Side-chain recognition between a nanobody and HypC

HypC is a small bacterial protein that helps assemble hydrogenases. The site considered here spans lysine-rich strands, neighboring loops and a helical stretch near the C-terminus, mixing charged groups with exposed nonpolar ones. All structures and changes in binding described here are computed predictions, not measurements.

Target sequence: MCLAIPMKIKIIRGEFAQVEAGRLKRQINIQLLSSLKKGDYVIVHAGFAIKKLDPEQAKETLRMFDEIH

Starting nanobody sequence: QVQLQESGGGLVQAGGSLRLSCAASGSIFRVSTMGWYRQAPGKQRELVAHSDDTGWTVYADSVKGRFTISRDNAKNTVYLQMNSLKPEDTAVYYCNADIYLGYYGDEDYWGQGTQVTVSS

In silico complex, binder last:
């Protein structure tokens, strides 16, 4: 079972971005999605951003993770 | 509560240099990205530079080669070295930081701004 934590885009540099959720950091490829920018939330799989999330739903999910942590 | 405190602004002649500083303080779990935006009168706020906590940086094209962002992560402090200043660099410079108060969620914080004025 894969835990799909929303990851927030922190910096975009060309075809790559740094994304974070807490101390979890990744450098990912953003070529599969269009119009991503700093502050967007994504699902990451196999080193790629594969889905752009609704910001309010992503924030709610992160609040839930903060509650159980 | 979290506060961002800018310093280092002022009046300088064209061709001169200034160094801005911004320190984050308060109940902070972790500071992620820190950076600088600026807003000139009648214009929209624009990015100047960002830095993450591992050394990735992004600069606006208008400042590349003249401005250098750096950070001291132990002090939660970001700096902007501004060289070869031009009158079009005149603006209020705002510190921005993405700060985690809890484990997973972060929020954007902004300083109150520091004026940089470049006379010709």
């Amino acid at each position: 079972m894969c835990l799909a934590i929303p990851m927030k885009i922190k910096i975009i540099r060309g075809e790559f971005a740094q994304v974070e959720a807490g101390r979890l950091k990744r450098q990912i490829n953003i070529q599969l999605l269009s119009s991503l920018k700093k502050g967007d939330y994504v699902i990451v799989h196999a080193g790629f951003a594969i889905k752009k999330l609704d910001p309010e739903q992503a924030k709610e999910t992160l609040r839930m993770f903060d509650e159980i942590h | 509560q979290v506060q961002l405190q800018e310093s280092g602004g002022g009046l300088v002649q064209a061709g001169g240099s200034l160094r801005l500083s911004c320190a984050a303080s308060g109940s902070i779990f972790r500071v992620s990205t820190m950076g600088w935006y600026r807003q000139a009168p009648g214009k929209q706020r624009e990015l100047v530079a960002h830095s993450d906590d591992t050394g990735w940086t992004v600069y606006a094209d208008s400042v590349k080669g003249r401005f250098t962002i750096s950070r001291d992560n132990a002090k939660n402090t970001v700096y902007l070295q501004m060289n070869s200043l031009k009158p079009e660099d005149t603006a209020v410079y705002y510190c921005n930081a993405d700060i985690y108060l809890g484990y997973y969620g972060d929020e954007d914080y902004w300083g109150q701004g520091t004026q940089v004025t470049v006379s010709s």

Residues are numbered sequentially along each chain, without an antibody numbering scheme. Mutations are always in the nanobody, and the residues they contact belong to HypC. Each mutant is built on and compared with the baseline, the best design so far.

In T33→D + Y100→D, the original CDR1 threonine lies against HypC's K10 and I11, and the CDR3 tyrosine hydrogen-bonds to E20 and rests on G22. Predicted binding is essentially unchanged, and the baseline stays. The pose shifts, however: D33 touches K10 but sits near the like charge of E20, and D100 finds no steady partner. The nanobody's R30 loses its contacts while its D52 gains a salt bridge to K25, so losses and gains may cancel.

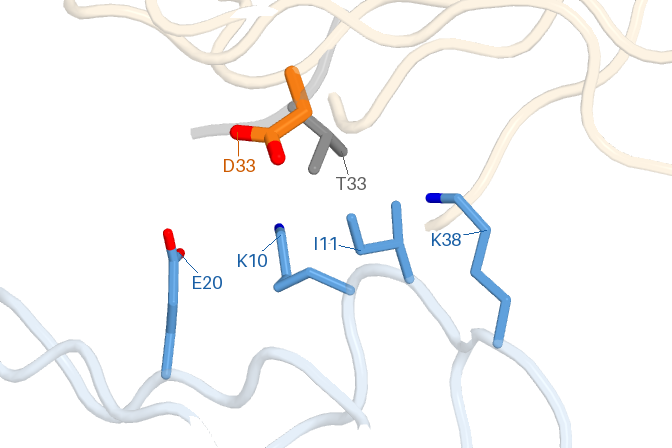
T33→D near HypC's K10, I11, E20 and K38, with the old side chain gray, the new one orange and target residues blue. Only one of the repeated predictions is pictured each time, with dashes for its possible hydrogen bonds; a bond that most other predictions lack is treated as absent in the text.

T57→A shortens a CDR2 residue that only grazes R13. The variant is predicted to engage HypC about as strongly as the baseline and is not kept. Its pose is uncertain, so the contacts offer no explanation.

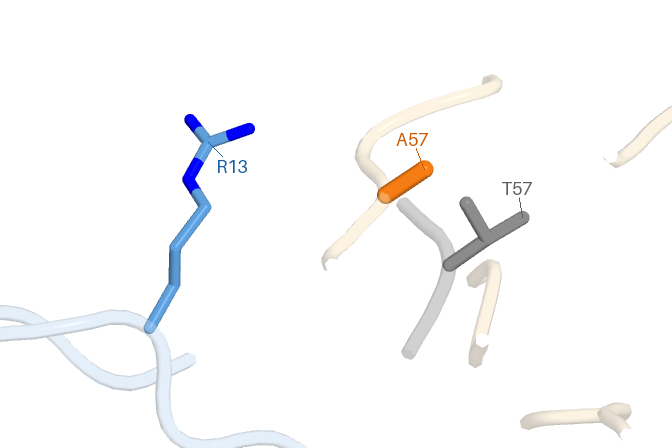
T57→A beside HypC's R13.

Y100→F removes the hydroxyl from the tyrosine that bonds to E20 and covers G22. Estimated affinity is close to that of the baseline, which stands. Without a reliable pose, this says little about what the hydroxyl is worth.

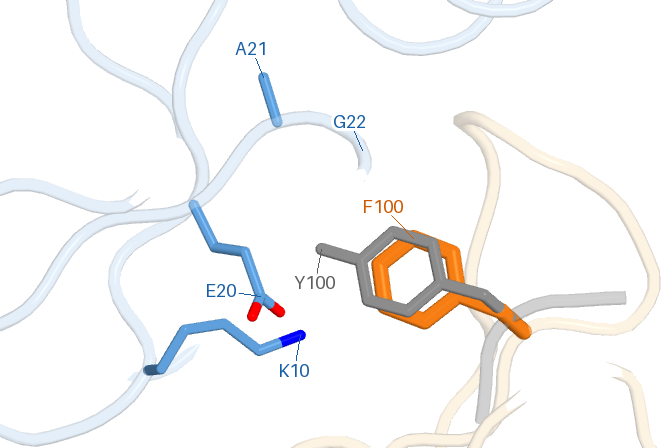
Y100→F with HypC's K10, E20, A21 and G22.

F29→R + D106→E changes a CDR1 phenylalanine that brushes R23 and a CDR3 aspartate that forms salt bridges with K8 and K10. Predicted binding improves greatly, and this mutant becomes the baseline. R29 has no steady contact, while E106 keeps both salt bridges despite lying near E20. Elsewhere in the nanobody, S32 gains a hydrogen bond to K10, D98 a salt bridge to K8, and Y100 packing against E20, although T33 leaves I11 and Y104 packs less on D66. The longer acid may let the loop settle better around the lysines, but neither mutation can be credited alone.

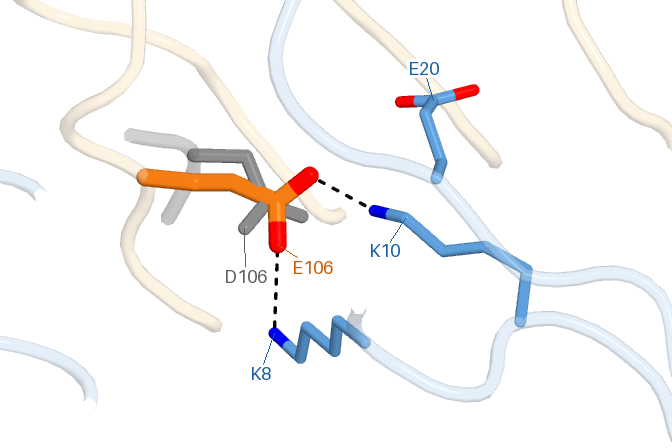
D106→E with HypC's K8, K10 and E20.

T54→V replaces a CDR2 hydroxyl with a methyl group at a position that scarcely reaches K25. The variant is expected to engage HypC about as strongly as the baseline and is set aside. Valine is just as peripheral, which probably explains the indifference.

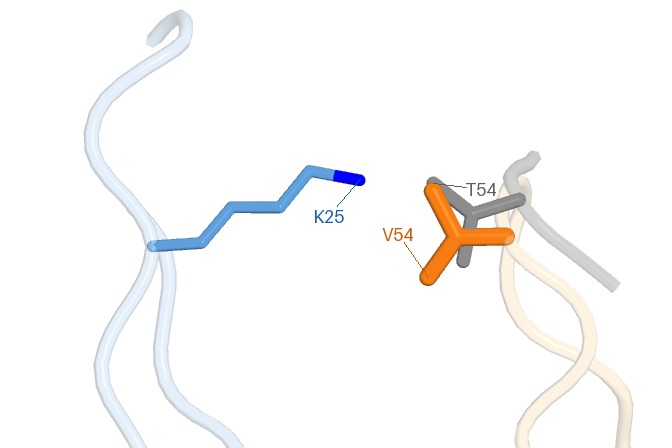
T54→V beside HypC's K25.

T54→I + Y100→K alters that same threonine along with the tyrosine, which now packs on E20 and G22 and hydrogen-bonds to both. Estimated affinity is lower, and the baseline stays. I54 reaches K25, but K100 hardly touches E20 or G22, so an opposite charge does not guarantee a salt bridge. Losing the tyrosine's contacts is a plausible cost, though the paired mutation and the earlier neutral results at position 100 leave this open.

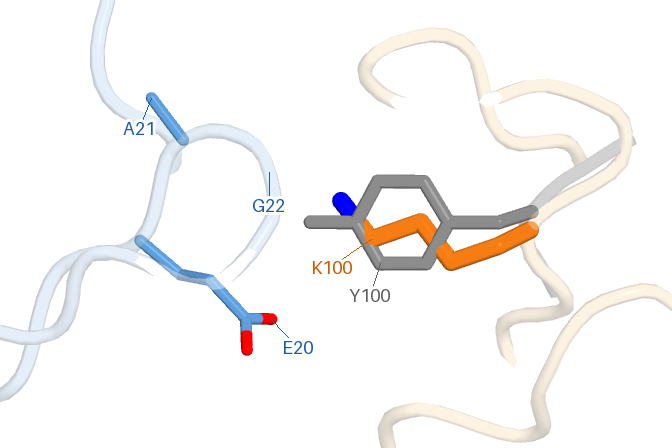
Y100→K with HypC's E20, A21 and G22.

In R30→S + D98→F, the CDR1 arginine bonds to the G22 backbone and lies against R23, close to the positive charges of both R23 and K25. The CDR3 aspartate pairs with K8, K10 and K38. Predicted binding is greatly weakened, and the pair is discarded. No dependable pose emerges. Putting a nonpolar ring among lysines in place of their counter-charge is a likely penalty, but the loss of R30 may also matter.

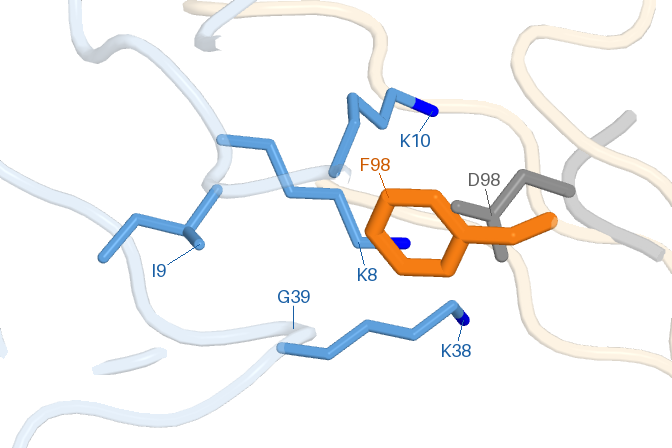
D98→F superimposed on the baseline pose, near HypC's K8, K10 and K38.

N96→V removes a CDR3 amide that hydrogen-bonds to K38. The variant is predicted to engage HypC about as strongly as the baseline and is not adopted. V96 has no steady partner and some packing on K10 and I11 disappears, but the nanobody's D108 gains a salt bridge to K8. The original bond seems dispensable or readily compensated.

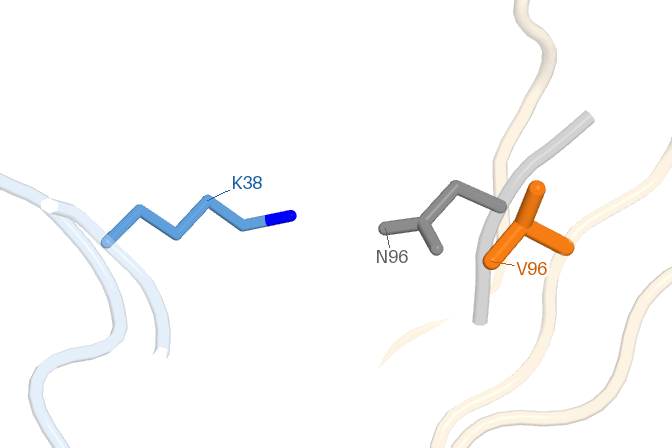
N96→V beside HypC's K38.

Y104→V shrinks a CDR3 tyrosine that nestles among I5, A21, G22, L62 and F65 while its backbone bonds to D66. Estimated affinity is far below that of the baseline, which is retained. The pose is unresolved, but a short, branched side chain probably cannot span this nonpolar patch.

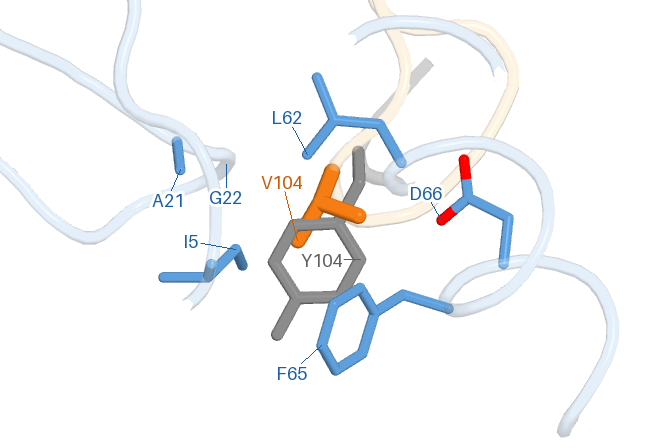
Y104→V with HypC's I5, A21, G22, L62, F65 and D66.

Y104→Q puts a flexible, polar side chain in place of the same ring. Predicted binding is greatly weakened, and the tyrosine stays. This mutant also lacks a trustworthy pose. Glutamine is longer than valine but offers no broad, flat face, suggesting that reach alone is insufficient.

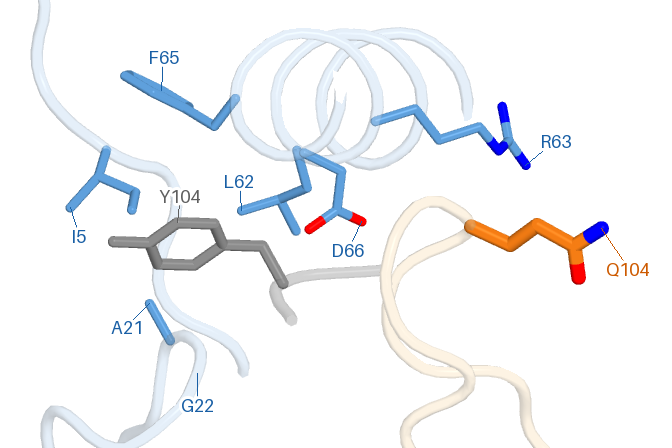
Y104→Q superimposed on the baseline pose, near HypC's I5, L62, F65 and D66.

G105→P + E107→D changes the CDR3 residues facing the helix, where the glycine backbone bonds to D66 and the glutamate pairs with K59 and R63. The variant is expected to engage HypC less strongly than the baseline and is dropped. Proline packs on R63 and D66 but, having no backbone NH, loses the hydrogen bond. The shorter aspartate reaches only K59. Either loss could account for the decline.

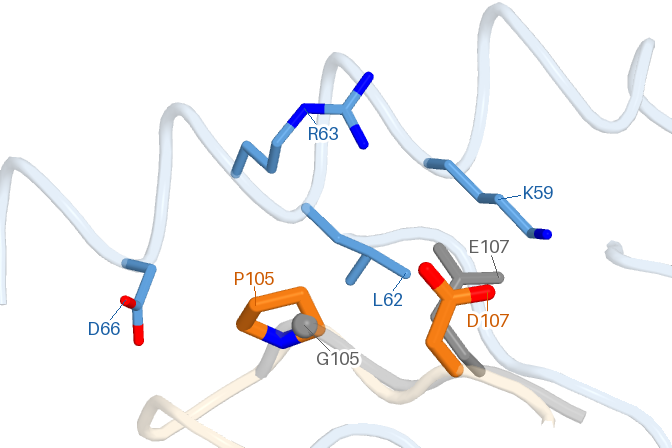
G105→P + E107→D with HypC's K59, L62, R63 and D66.

In D53→L + V58→A, the CDR2 aspartate forms a salt bridge with K25 while sitting near E20, and the valine touches I11. Estimated affinity is much lower, so the baseline holds. The complex cannot be placed with confidence. The pair removes both a complementary charge and nonpolar bulk, and their shares of the loss cannot be separated.

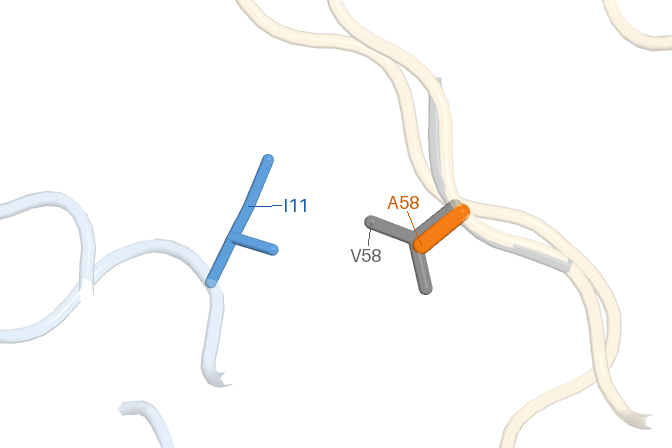
V58→A superimposed on the baseline pose, beside HypC's I11.

Y103→L + E106→Q replaces a CDR3 tyrosine whose backbone bonds to D66 and neutralizes the glutamate paired with K8 and K10. Predicted binding is weakened, and neither mutation is kept. L103 preserves the backbone bond and touches H69, whereas Q106 retains only a hydrogen bond to K10. The nanobody's Y104 also slips off A21. The missing salt bridges are the likelier cause, though this is not isolated.

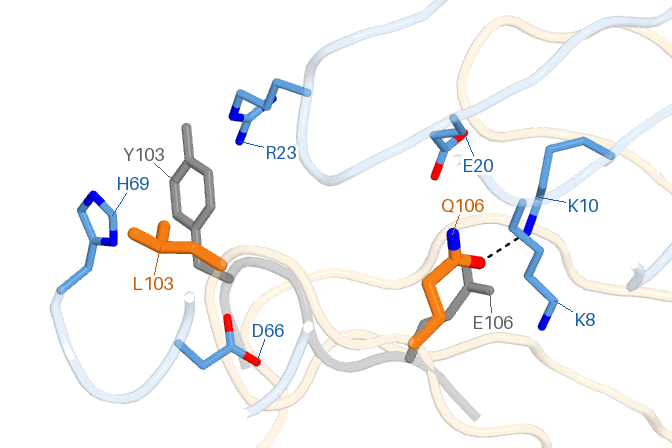
Y103→L + E106→Q with HypC's K8, K10, E20, D66 and H69.

W56→F trims a CDR2 ring that lies against R13. The variant is predicted to engage HypC more strongly than the baseline and replaces it. Phenylalanine keeps R13 and also meets I11, so the smaller ring may sit more snugly on this strand.

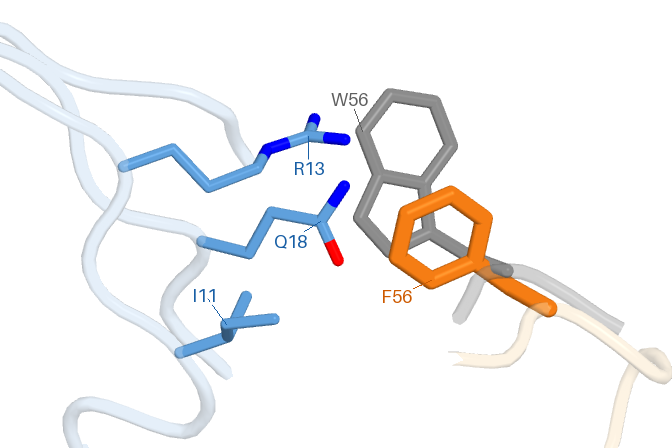
W56→F with HypC's I11, R13 and Q18.

F56→Y adds a hydroxyl to that ring, which rests on I11 and R13. Estimated affinity is close to the baseline's, and phenylalanine remains. Tyrosine keeps the packing and hydrogen-bonds to R13, and the nanobody's R30 gains a salt bridge to E20, but its H50 and V58 lose touch with I11. These exchanges apparently balance.

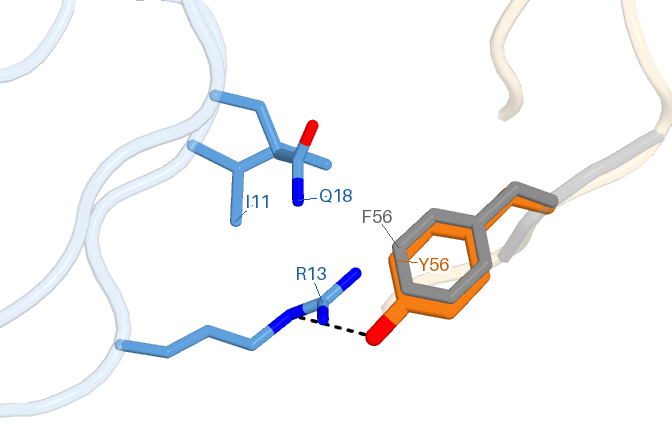
F56→Y with HypC's I11, R13 and Q18.

G105→H adds a side chain where glycine offers only its backbone bond to D66. Predicted binding improves, and this mutant becomes the baseline. Histidine packs against R63 and, unlike proline, preserves the bond. The nanobody's Y103 and E107 also gain packing on H69 and K59, respectively. The benefit probably comes from covering more of the helix without sacrificing the backbone interaction.

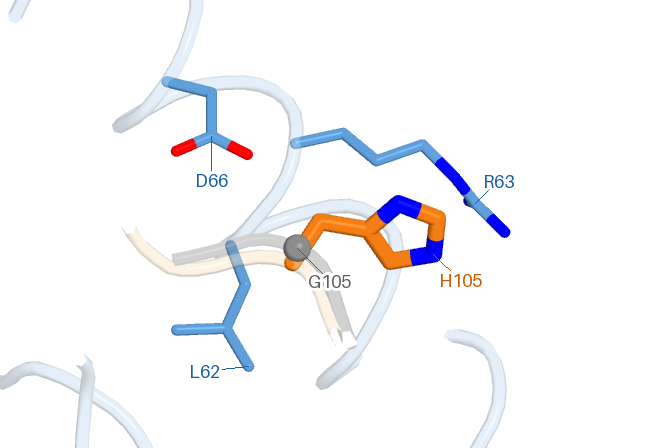
G105→H with HypC's L62, R63 and D66.

Y104→S puts a small polar residue in place of the ring lying among I5, A21, G22, L62 and F65. The variant is expected to engage HypC less strongly than the baseline and is not kept. Serine retains the backbone bond to D66 and adds hydrogen bonds to D66 and the L62 backbone, but the nonpolar packing is gone. The new bonds seemingly cannot make up for it.

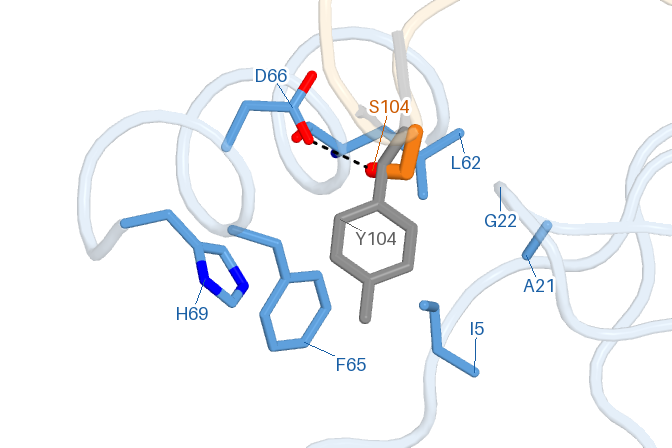
Y104→S with HypC's I5, A21, G22, L62, F65 and D66.

Y104→H offers the same patch a smaller, more polar ring. Estimated affinity is lower, and the baseline stands. Histidine still touches I5, L62 and F65 and adds a hydrogen bond to D66, but misses A21 and G22. Together with valine, glutamine and serine, it suggests that the patch needs a ring large enough to span it.

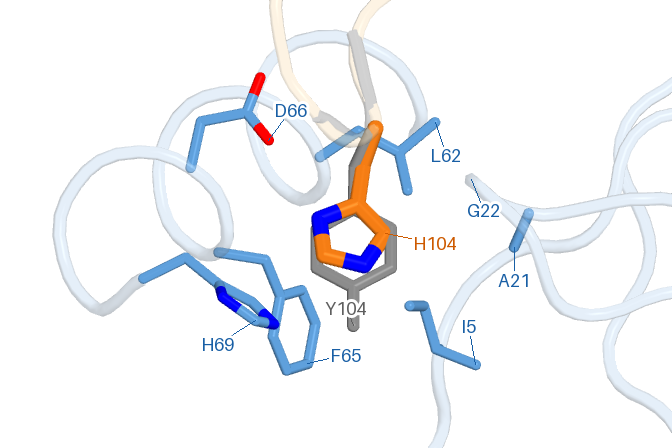
Y104→H with HypC's I5, A21, G22, L62, F65 and D66.

The best design overall carries F29→R + W56→F + G105→H + D106→E. It has a confidently modelled interface and is predicted to bind far better than the starting nanobody.

Final nanobody sequence: QVQLQESGGGLVQAGGSLRLSCAASGSIRRVSTMGWYRQAPGKQRELVAHSDDTGFTVYADSVKGRFTISRDNAKNTVYLQMNSLKPEDTAVYYCNADIYLGYYHEEDYWGQGTQVTVSS

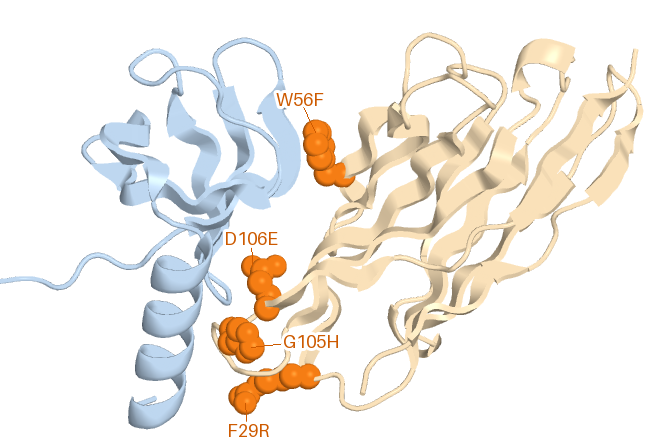
The final complex, with HypC pale blue, the nanobody pale orange and side chains that differ from the start as orange spheres.

The predictions favor an interface carried mainly by CDR3. The clearest preference is for tyrosine at nanobody position 104, covering HypC's I5, A21, G22, L62 and F65. The nanobody backbone from 103 to 105 hydrogen-bonds to D66, with histidine at 105 adding contact with R63. Acids at 98 and 106 meet HypC's K8 and K10, while those at 53 and 107 meet K25 and K59, although the evidence for each comes from paired mutations. At 56, phenylalanine or tyrosine suits the surface around R13 better than tryptophan. The nanobody's R30 and Y100 contact the loop around G22, with less certain individual value, and positions 54, 57 and 96 tolerate the single mutations tried.

The predictions argue against smaller or more polar residues at 104 and, more tentatively, against proline at 105 or neutralizing the acids that face HypC's lysines. An added hydrogen bond is not in itself a gain here, particularly when it comes at the cost of nonpolar packing.